The target is a bacterial HTH HARE-type domain-containing protein, or possibly one domain of it. Its binding site combines short strands, the ends of helices, neighbouring loops and the C-terminal tail.

Target sequence: MATKKTTKKAPAKKVTKTTRAAKPDGKLSQLDAAVKVLGESGTPMTTKAMIEAMATKGYWTSPGGATPAQTLYSAILRELQKKGADARFTKVDRGQFTLKQ

Starting binder, a nanobody of 119 residues: EVQLVESGGGVVQPGGSLRLSCAASGFTLSGNDIYWYRQAAGIERELIASIINYGILKYVDSVKGRFTISRDNSENTMYLQMNSLRAEDTGLYYCAAIYRRGNIGVLYWGQGTLVTVSS

A model of the two together, with the target as the first chain:
């Protein structure tokens, strides 16, 4: 008999903002430091060169007795494997890396 | 075959200018990182300028304000404009580029062009 048509848009928006101060005192993780030195250098770098640069610039330093260049190399490869196109690095020949484009 | 071929080197007086060119074939420069390096006698090859990350320009301090890196994608060619040249700018100048496929890049080099700054 009678037909009723009601069109309704029900926007549901809940925006709750919580800001956390998670700032370290200027120290970066090893991978974040690698991203930073690659961006600053403007050229591909080996992990040995990245470790030296991040230590010199105070972004990250290795504990004594460690093999930080090998550790960084493995960490970058894990990111490449896990994140694929979303990884922050590109592997270049001769053991070098540059930033993702 | 991928090639990078530099040209434009030569002898110039202090205070003079040169424009180096680097023509690419076998791949496109658009979207890839590009670089200029130089090598003075007895010194390892060093970066002097680059365009990375889709347009971020980098220069070493010794050339800032004097050198300009650029790219013409329609000519598939990169350039280095060098102004206010000094004797310490003498060296062999190389262009380089990364050709990317996914997360892998190959760095290609030109053969170099000689720049001599001399009175």
């Amino acid at each position: 008999m009678a037909t009723k048509k009601t069109t309704k848009k029900a926007p549901a928006k809940k925006v709750t903002k919580t800001t956390r101060a998670a700032k370290p005192d200027g120290k970066l993780s090893q991978l974040d430091a690698a991203v930073k030195v690659l961006g600053e250098s403007g050229t591909p770098m080996t992990t040995k060169a990245m470790i030296e640069a991040m230590a010199t610039k105070g972004y990250w330093t290795s504990p004594g007795g460690a093999t930080p260049a090998q550790t960084l190399y493995s960490a970058i490869l894990r990111e490449l494997q896990k994140k694929g196109a979303d990884a922050r690095f590109t592997k270049v020949d001769r053991g070098q890396f540059t930033l993702k484009q | 075959e991928v090639q990078l071929v530099e040209s434009g080197g030569g002898v110039v007086q202090p205070g003079g200018s040169l424009r180096l060119s680097c023509a690419a074939s076998g791949f496109t420069l658009s979207g890839n990182d590009i670089y200029w390096y130089r090598q003075a006698a007895g010194i390892e090859r060093e970066l002097i300028a680059s365009i990375i990350n889709y347009g971020i320009l980098k220069y070493v301090d010794s050339v800032k304000g004097r050198f300009t890196i650029s790219r013409d994608n329609s000519e598939n060619t990169m350039y280095l404009q060098m102004n206010s040249l000094r004797a310490e700018d003498t060296g062999l100048y190389y262009c380089a580029a990364i050709y990317r496929r996914g997360n892998i890049g190959v760095l290609y080099w030109g053969q170099g062009t000689l720049v001599t700054v001399s009175s």

Numbering runs sequentially along each chain and follows no antibody scheme. On the target, the site covers Gly39 to Pro44 and parts of the stretch from Leu80 to Gln101. All structures and outcomes here come from computation, and none has been checked by experiment. Each design is made from the best design so far and compared with it. Replaced residues always belong to the binder, and the partners named for them belong to the target.

Problem: Ser50 in CDR2 hydrogen-bonds to the backbone of target Gly42. Is the S50G design predicted to be a stronger or weaker binder than the start?

Solution: Neither; it is about on par, and the start stays. Gly50 has no steady contact, and binder Leu47 loses Gly42. However, binder Lys58 gains a hydrogen bond to the Glu40 backbone and binder Ile98 meets Pro44, which may compensate.

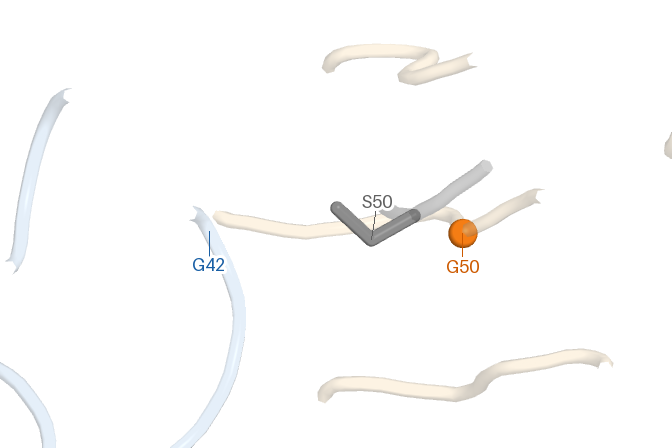
S50G beside target Gly42, with the old side chain gray, the new one orange and the target blue. Dashes in these pictures mark polar contacts in a single prediction; only those that persist from model to model count as bonds in the text.

Problem: In CDR1, Gly31 grazes Gln101 and Tyr35 rests on Thr43 and Pro44. Arg100 in CDR3 lies against Thr90 and Gln101 and hydrogen-bonds to Thr90 and the Leu99 backbone. How do G31I, Y35S and R100Q affect the computed favourability of binding?

Solution: It falls sharply. No reliable pose emerges. Losing the aromatic ring or the long, charged arginine could matter, but their effects cannot be separated.

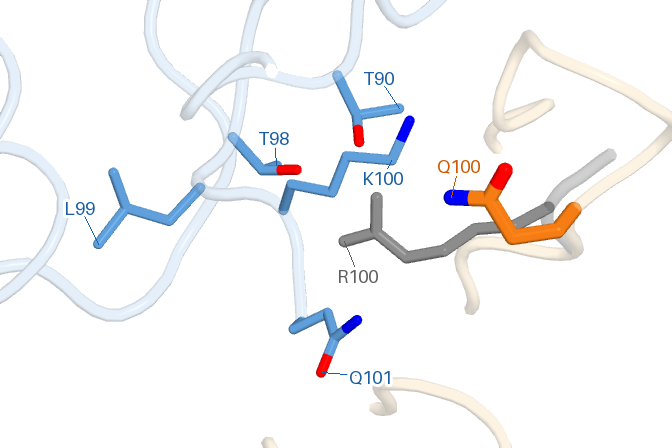
R100Q with target Thr90 and Thr98 to Gln101.

Problem: Ile98 in CDR3 sits against target Thr98. Would I98W be expected to bind better or worse?

Solution: Far worse. The binder's placement is uncertain, but the large indole may not fit against this strand.

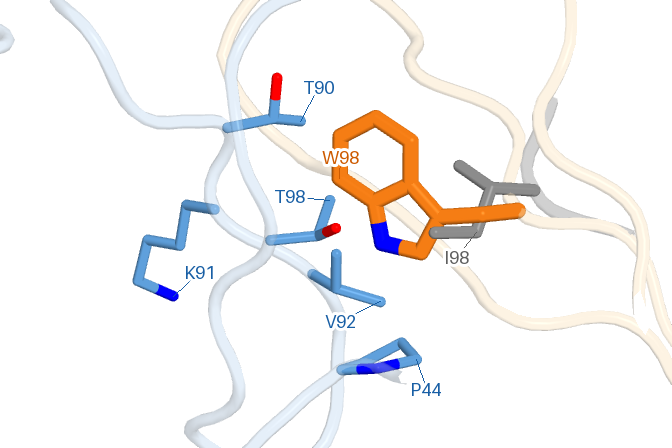
I98W, laid onto the earlier pose, near target Pro44, Val92 and Thr98.

Problem: Asp33 in CDR1 hydrogen-bonds to Gln101. In CDR2, Ile52 and Lys58 touch Gly42, and Lys58 also bonds to the Gly39 backbone. What would you expect D33T, I52T and K58D to do to binding?

Solution: They are predicted to weaken it greatly. No dependable structure results, though aspartate cannot replace lysine as a donor to a backbone carbonyl, which may contribute.

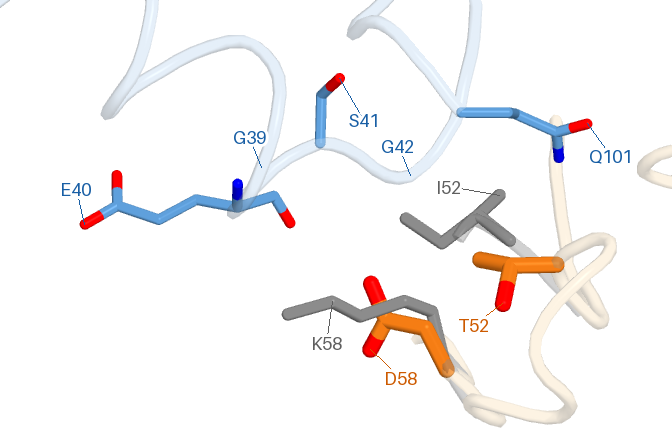
K58D and I52T on the earlier pose, with target Gly39 to Gly42.

Problem: Gly31 skims Gln101, Tyr35 covers Thr43 and Pro44, and Ile98 meets target Thr98. Do G31L, Y35V and I98M make a stronger or weaker binder?

Solution: A much weaker one, by prediction. Its contacts are unresolved. Valine may cover the target loop poorly, but any of the three replacements could be responsible.

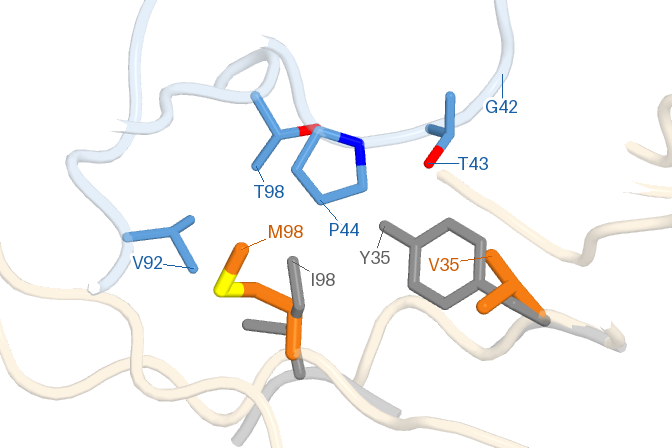
I98M and Y35V on the earlier pose, with target Thr43, Pro44 and Thr98.

Problem: Arg100 reaches Thr90, Leu99 and Gln101. How does R100F alone affect the modelled favourability of binding?

Solution: It goes down. The pose is uncertain, but a phenyl ring cannot supply arginine's side-chain hydrogen bonds, a likely cost at this polar patch.

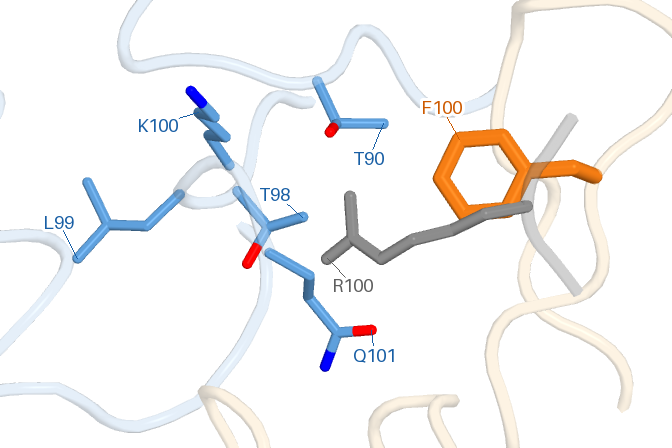
R100F on the earlier pose, with target Thr90, Leu99 and Gln101.

Problem: Arg100 holds those same partners, while Leu107 in CDR3 brushes Val92, Asp93 and Gln96. Would R100L with L107Y bind better or worse?

Solution: Far worse, the prediction says, with no settled pose. Leucine also lacks arginine's polar tip, though the tyrosine may share the blame.

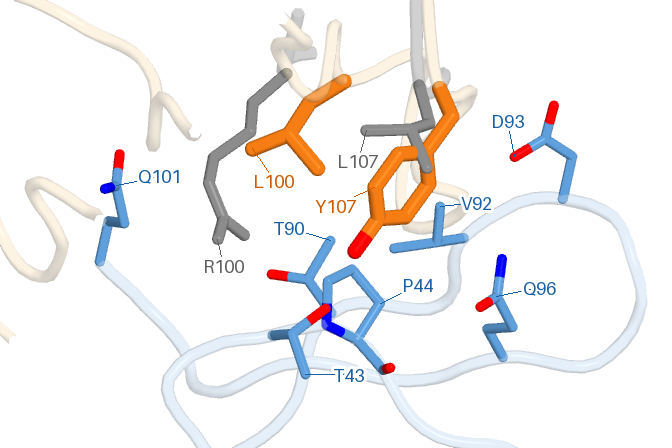
L107Y and R100L on the earlier pose, with target Thr90, Val92, Asp93 and Gln96.

Problem: Val106 in CDR3 lightly touches Asp93. What, if anything, should V106T do to binding?

Solution: It is predicted to strengthen it, and V106T is carried forward. Thr106 still only grazes Asp93, so the contacts do not explain the gain. A hydroxyl may simply suit this polar edge better than a methyl.

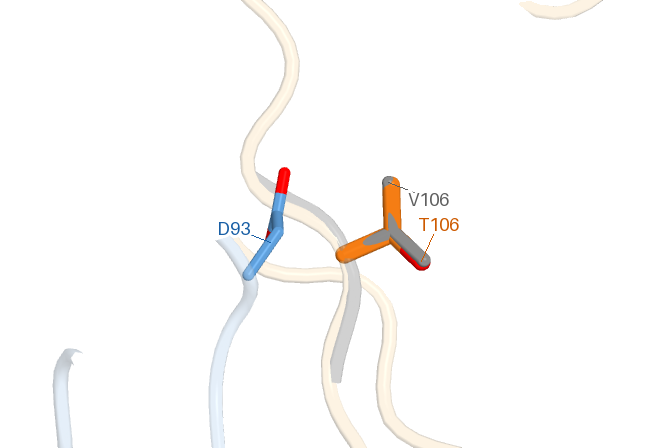
V106T beside target Asp93.

Problem: Asp33 now only brushes Thr98 and Gln101. Ser50 bonds to the Gly42 backbone, and Arg100 to Thr90, Gln101 and the Leu99 backbone. Is a design with D33T, S50K and R100W stronger or weaker?

Solution: Its predicted binding is much weaker. It cannot be placed reliably; crowding at position 50 and lost arginine bonds are both plausible causes.

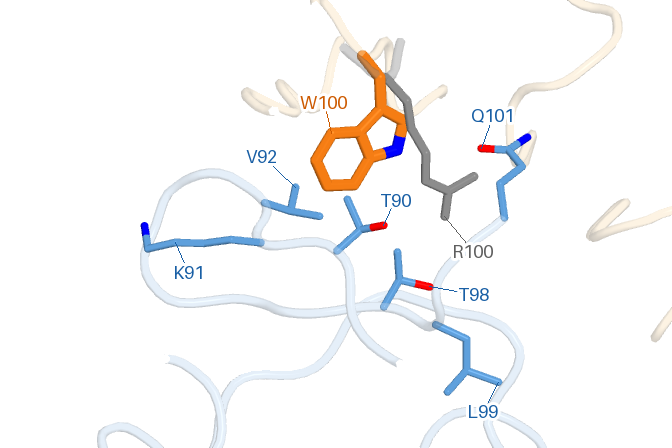
R100W on the earlier pose, with target Thr90, Leu99 and Gln101.

Problem: Ile98 still rests on target Thr98. How does I98F affect the computed favourability of binding?

Solution: It drops steeply. The geometry is unclear, but together with I98W this suggests there is little room for an aromatic ring.

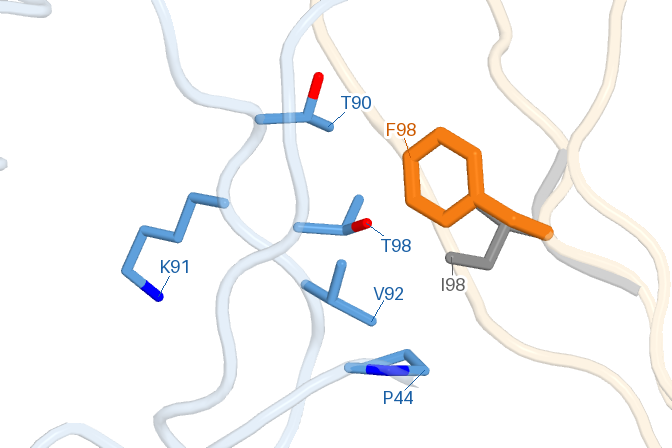
I98F on the earlier pose, with target Pro44, Val92 and Thr98.

Problem: Tyr35 and Ser50 contact the loop from Gly42 to Pro44, while Arg100 links Thr90 to the tail. Would Y35V, S50F and R100W together bind better or worse?

Solution: Far worse in the model, which finds no trustworthy pose. Disturbing both halves of the site at once may be too costly.

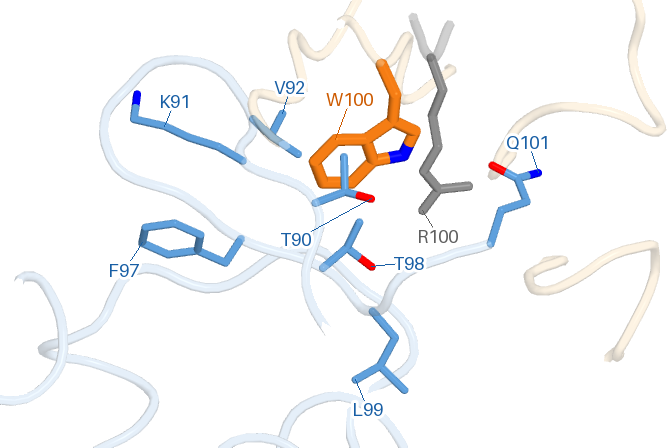
R100W on the earlier pose, with target Thr90, Phe97, Leu99 and Gln101.

Problem: Asp33 grazes Thr98 and Gln101. Asn103 in CDR3 leans on Leu80, bonds to the Gly84 backbone and pairs its own backbone with that of Lys91. What would you expect from D33L and N103L?

Solution: Predicted binding weakens greatly. The new contacts are unknown. Leucine lacks the amide that probably holds Gly84, but neither replacement is tested alone.

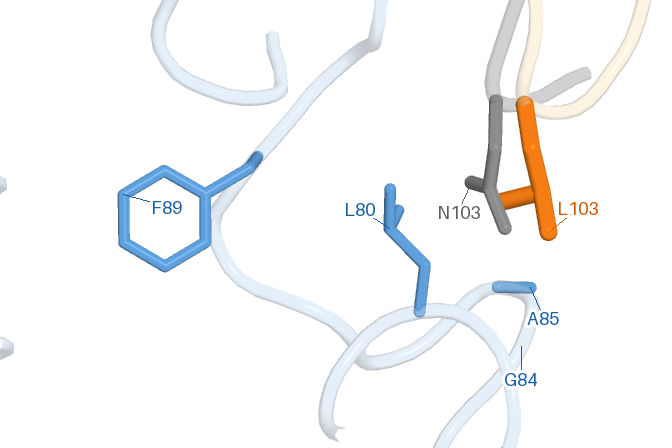
N103L with target Leu80, Gly84, Ala85 and Phe89.

Problem: Asn32 in CDR1 just reaches Gln101, and Tyr99 in CDR3 has no steady target contact. Do N32Q and Y99V give a stronger or weaker binder?

Solution: A stronger one, as computed, and both join V106T in the best design so far. Their contacts are essentially unchanged and leave the gain unexplained, although an effect on loop shape is possible.

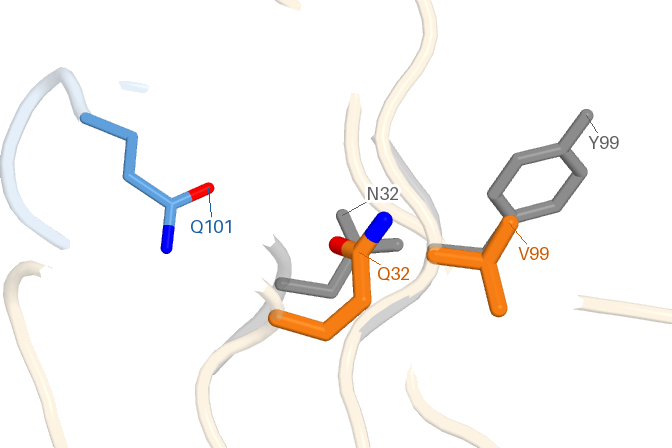
N32Q and Y99V with target Gln101.

Problem: Arg100 bonds to Thr90, Leu99 and Gln101, and the Leu107 backbone now bonds to Asp93. How do R100K and L107Y affect the predicted favourability of binding?

Solution: It falls a long way. Lys100 keeps only the Leu99 backbone bond, and Tyr107 trades Asp93 for packing against Pro44 and Val92. Binder Tyr54 and Ile98 gain contacts, but binder Gly31 and Asp33 lose bonds to Gln101, and Leu47 leaves Gly42. Positive charge alone seems not to replace arginine's branched set of donors, though L107Y may also hurt.

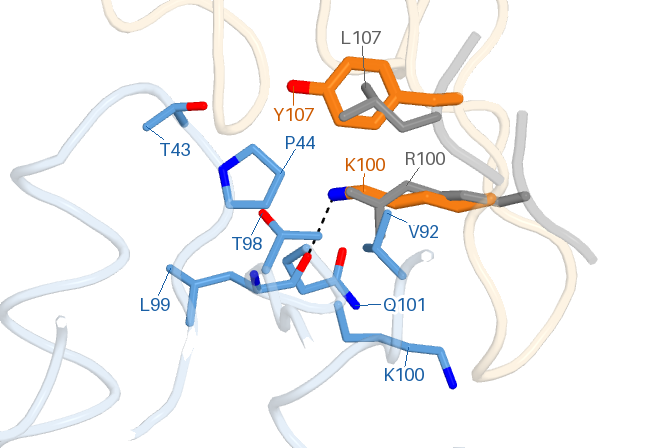
R100K and L107Y with target Pro44, Val92, Leu99 and Gln101.

Problem: Gln32 brushes Gln101, Tyr35 covers Gly42 to Pro44, and Gly105 in CDR3 pairs backbones with Lys91. Would Q32N, Y35N and G105N bind better or worse?

Solution: Far worse, by prediction, and without a clear pose. The design undoes N32Q, removes a ring and adds a side chain where backbones meet, any of which might count.

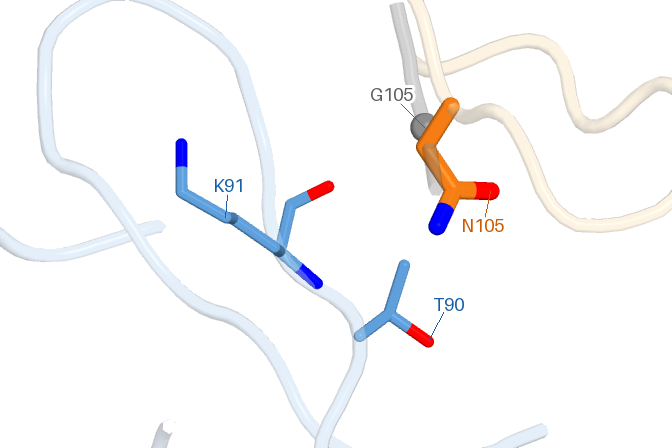
G105N on the earlier pose, with target Thr90 and Lys91.

Problem: In CDR2, Ile52 touches Gly42, Asn53 skims Leu99 to Gln101, and Tyr54 rests on Gln101. What should I52L, N53S and Y54G do to binding?

Solution: They are predicted to strengthen it, and all three are kept. Leu52 retains Gly42 and Ser53 settles against Gln101, while Gly54 has no steady contact and binder Asp33 loses its Gln101 bond. A less bulky loop may accommodate the tail better, but no single replacement can take the credit.

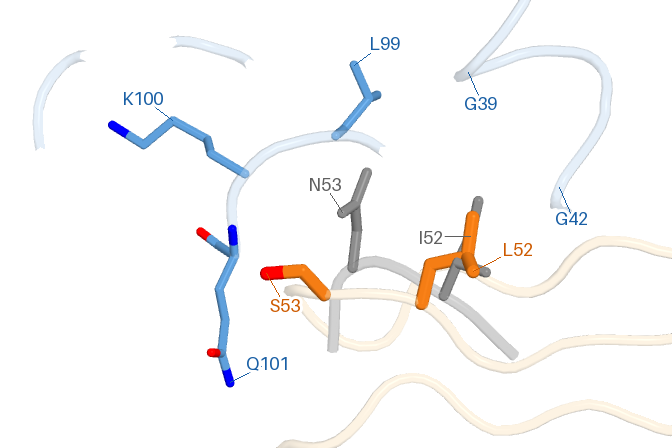
N53S and I52L with target Gly42 and Leu99 to Gln101.

Problem: Gly105 pairs with the Lys91 backbone, and Thr106 grazes Asp93. Is a design with G105N and T106H stronger or weaker?

Solution: Modelled binding is much weaker, and the pose is unresolved. Both designs containing G105N fare badly, suggesting that a side chain disrupts the pairing, although neither isolates it.

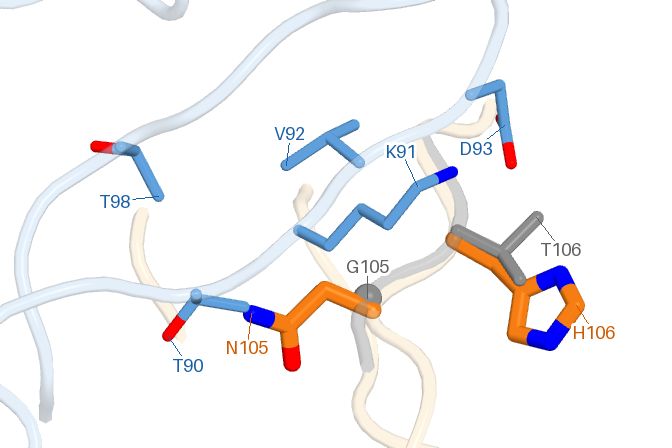
G105N and T106H on the earlier pose, with target Thr90 to Asp93.

Problem: Lys58 bonds to the Gly39 backbone and lies against Gly42. How does K58T affect the computed favourability of binding?

Solution: It goes down sharply. There is no firm pose, but threonine, like the earlier aspartate, is probably too short to reach the end of the target helix.

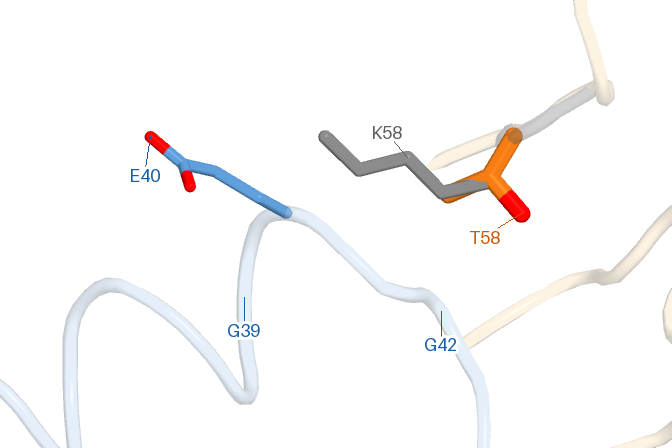
K58T on the earlier pose, with target Gly39, Glu40 and Gly42.

The best design overall carries N32Q, I52L, N53S, Y54G, Y99V and V106T. It is predicted to bind far better than the start, with moderate confidence in its modelled interface.

Final sequence: EVQLVESGGGVVQPGGSLRLSCAASGFTLSGQDIYWYRQAAGIERELIASILSGGILKYVDSVKGRFTISRDNSENTMYLQMNSLRAEDTGLYYCAAIVRRGNIGTLYWGQGTLVTVSS

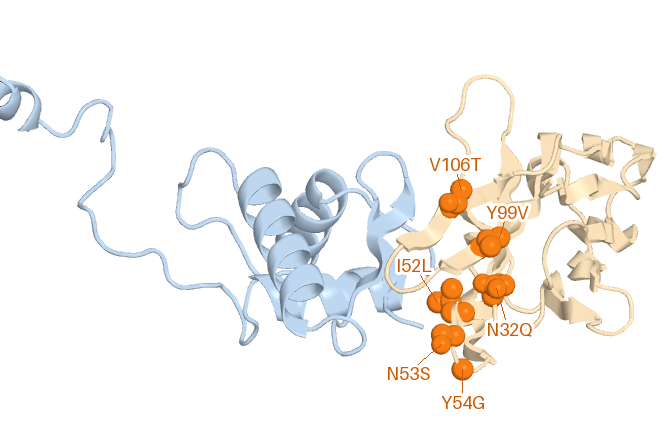
The final complex, with the target pale blue, the binder pale orange and side chains that differ from the start as orange spheres.

The predictions favour a binder that holds both halves of the site. Against target Gly39 to Pro44, they favour a long hydrogen-bond donor, Lys58, and probably the ring of Tyr35. Framework Tyr37 and Leu47 also contact this half but are never varied, while the Ser50 hydrogen bond appears dispensable.

Against the strands and tail, they favour compact, aliphatic Ile98 and the multiple donors of Arg100. Asn103 and Gly105 pair with the target's Lys91 backbone and seem worth keeping, on evidence from combined replacements. The predicted gains come around this core, from threonine at 106, Gln32 with Val99, and a slimmer CDR2. The changes to avoid are aromatic rings at 98, short side chains at 58 and the loss of arginine at 100.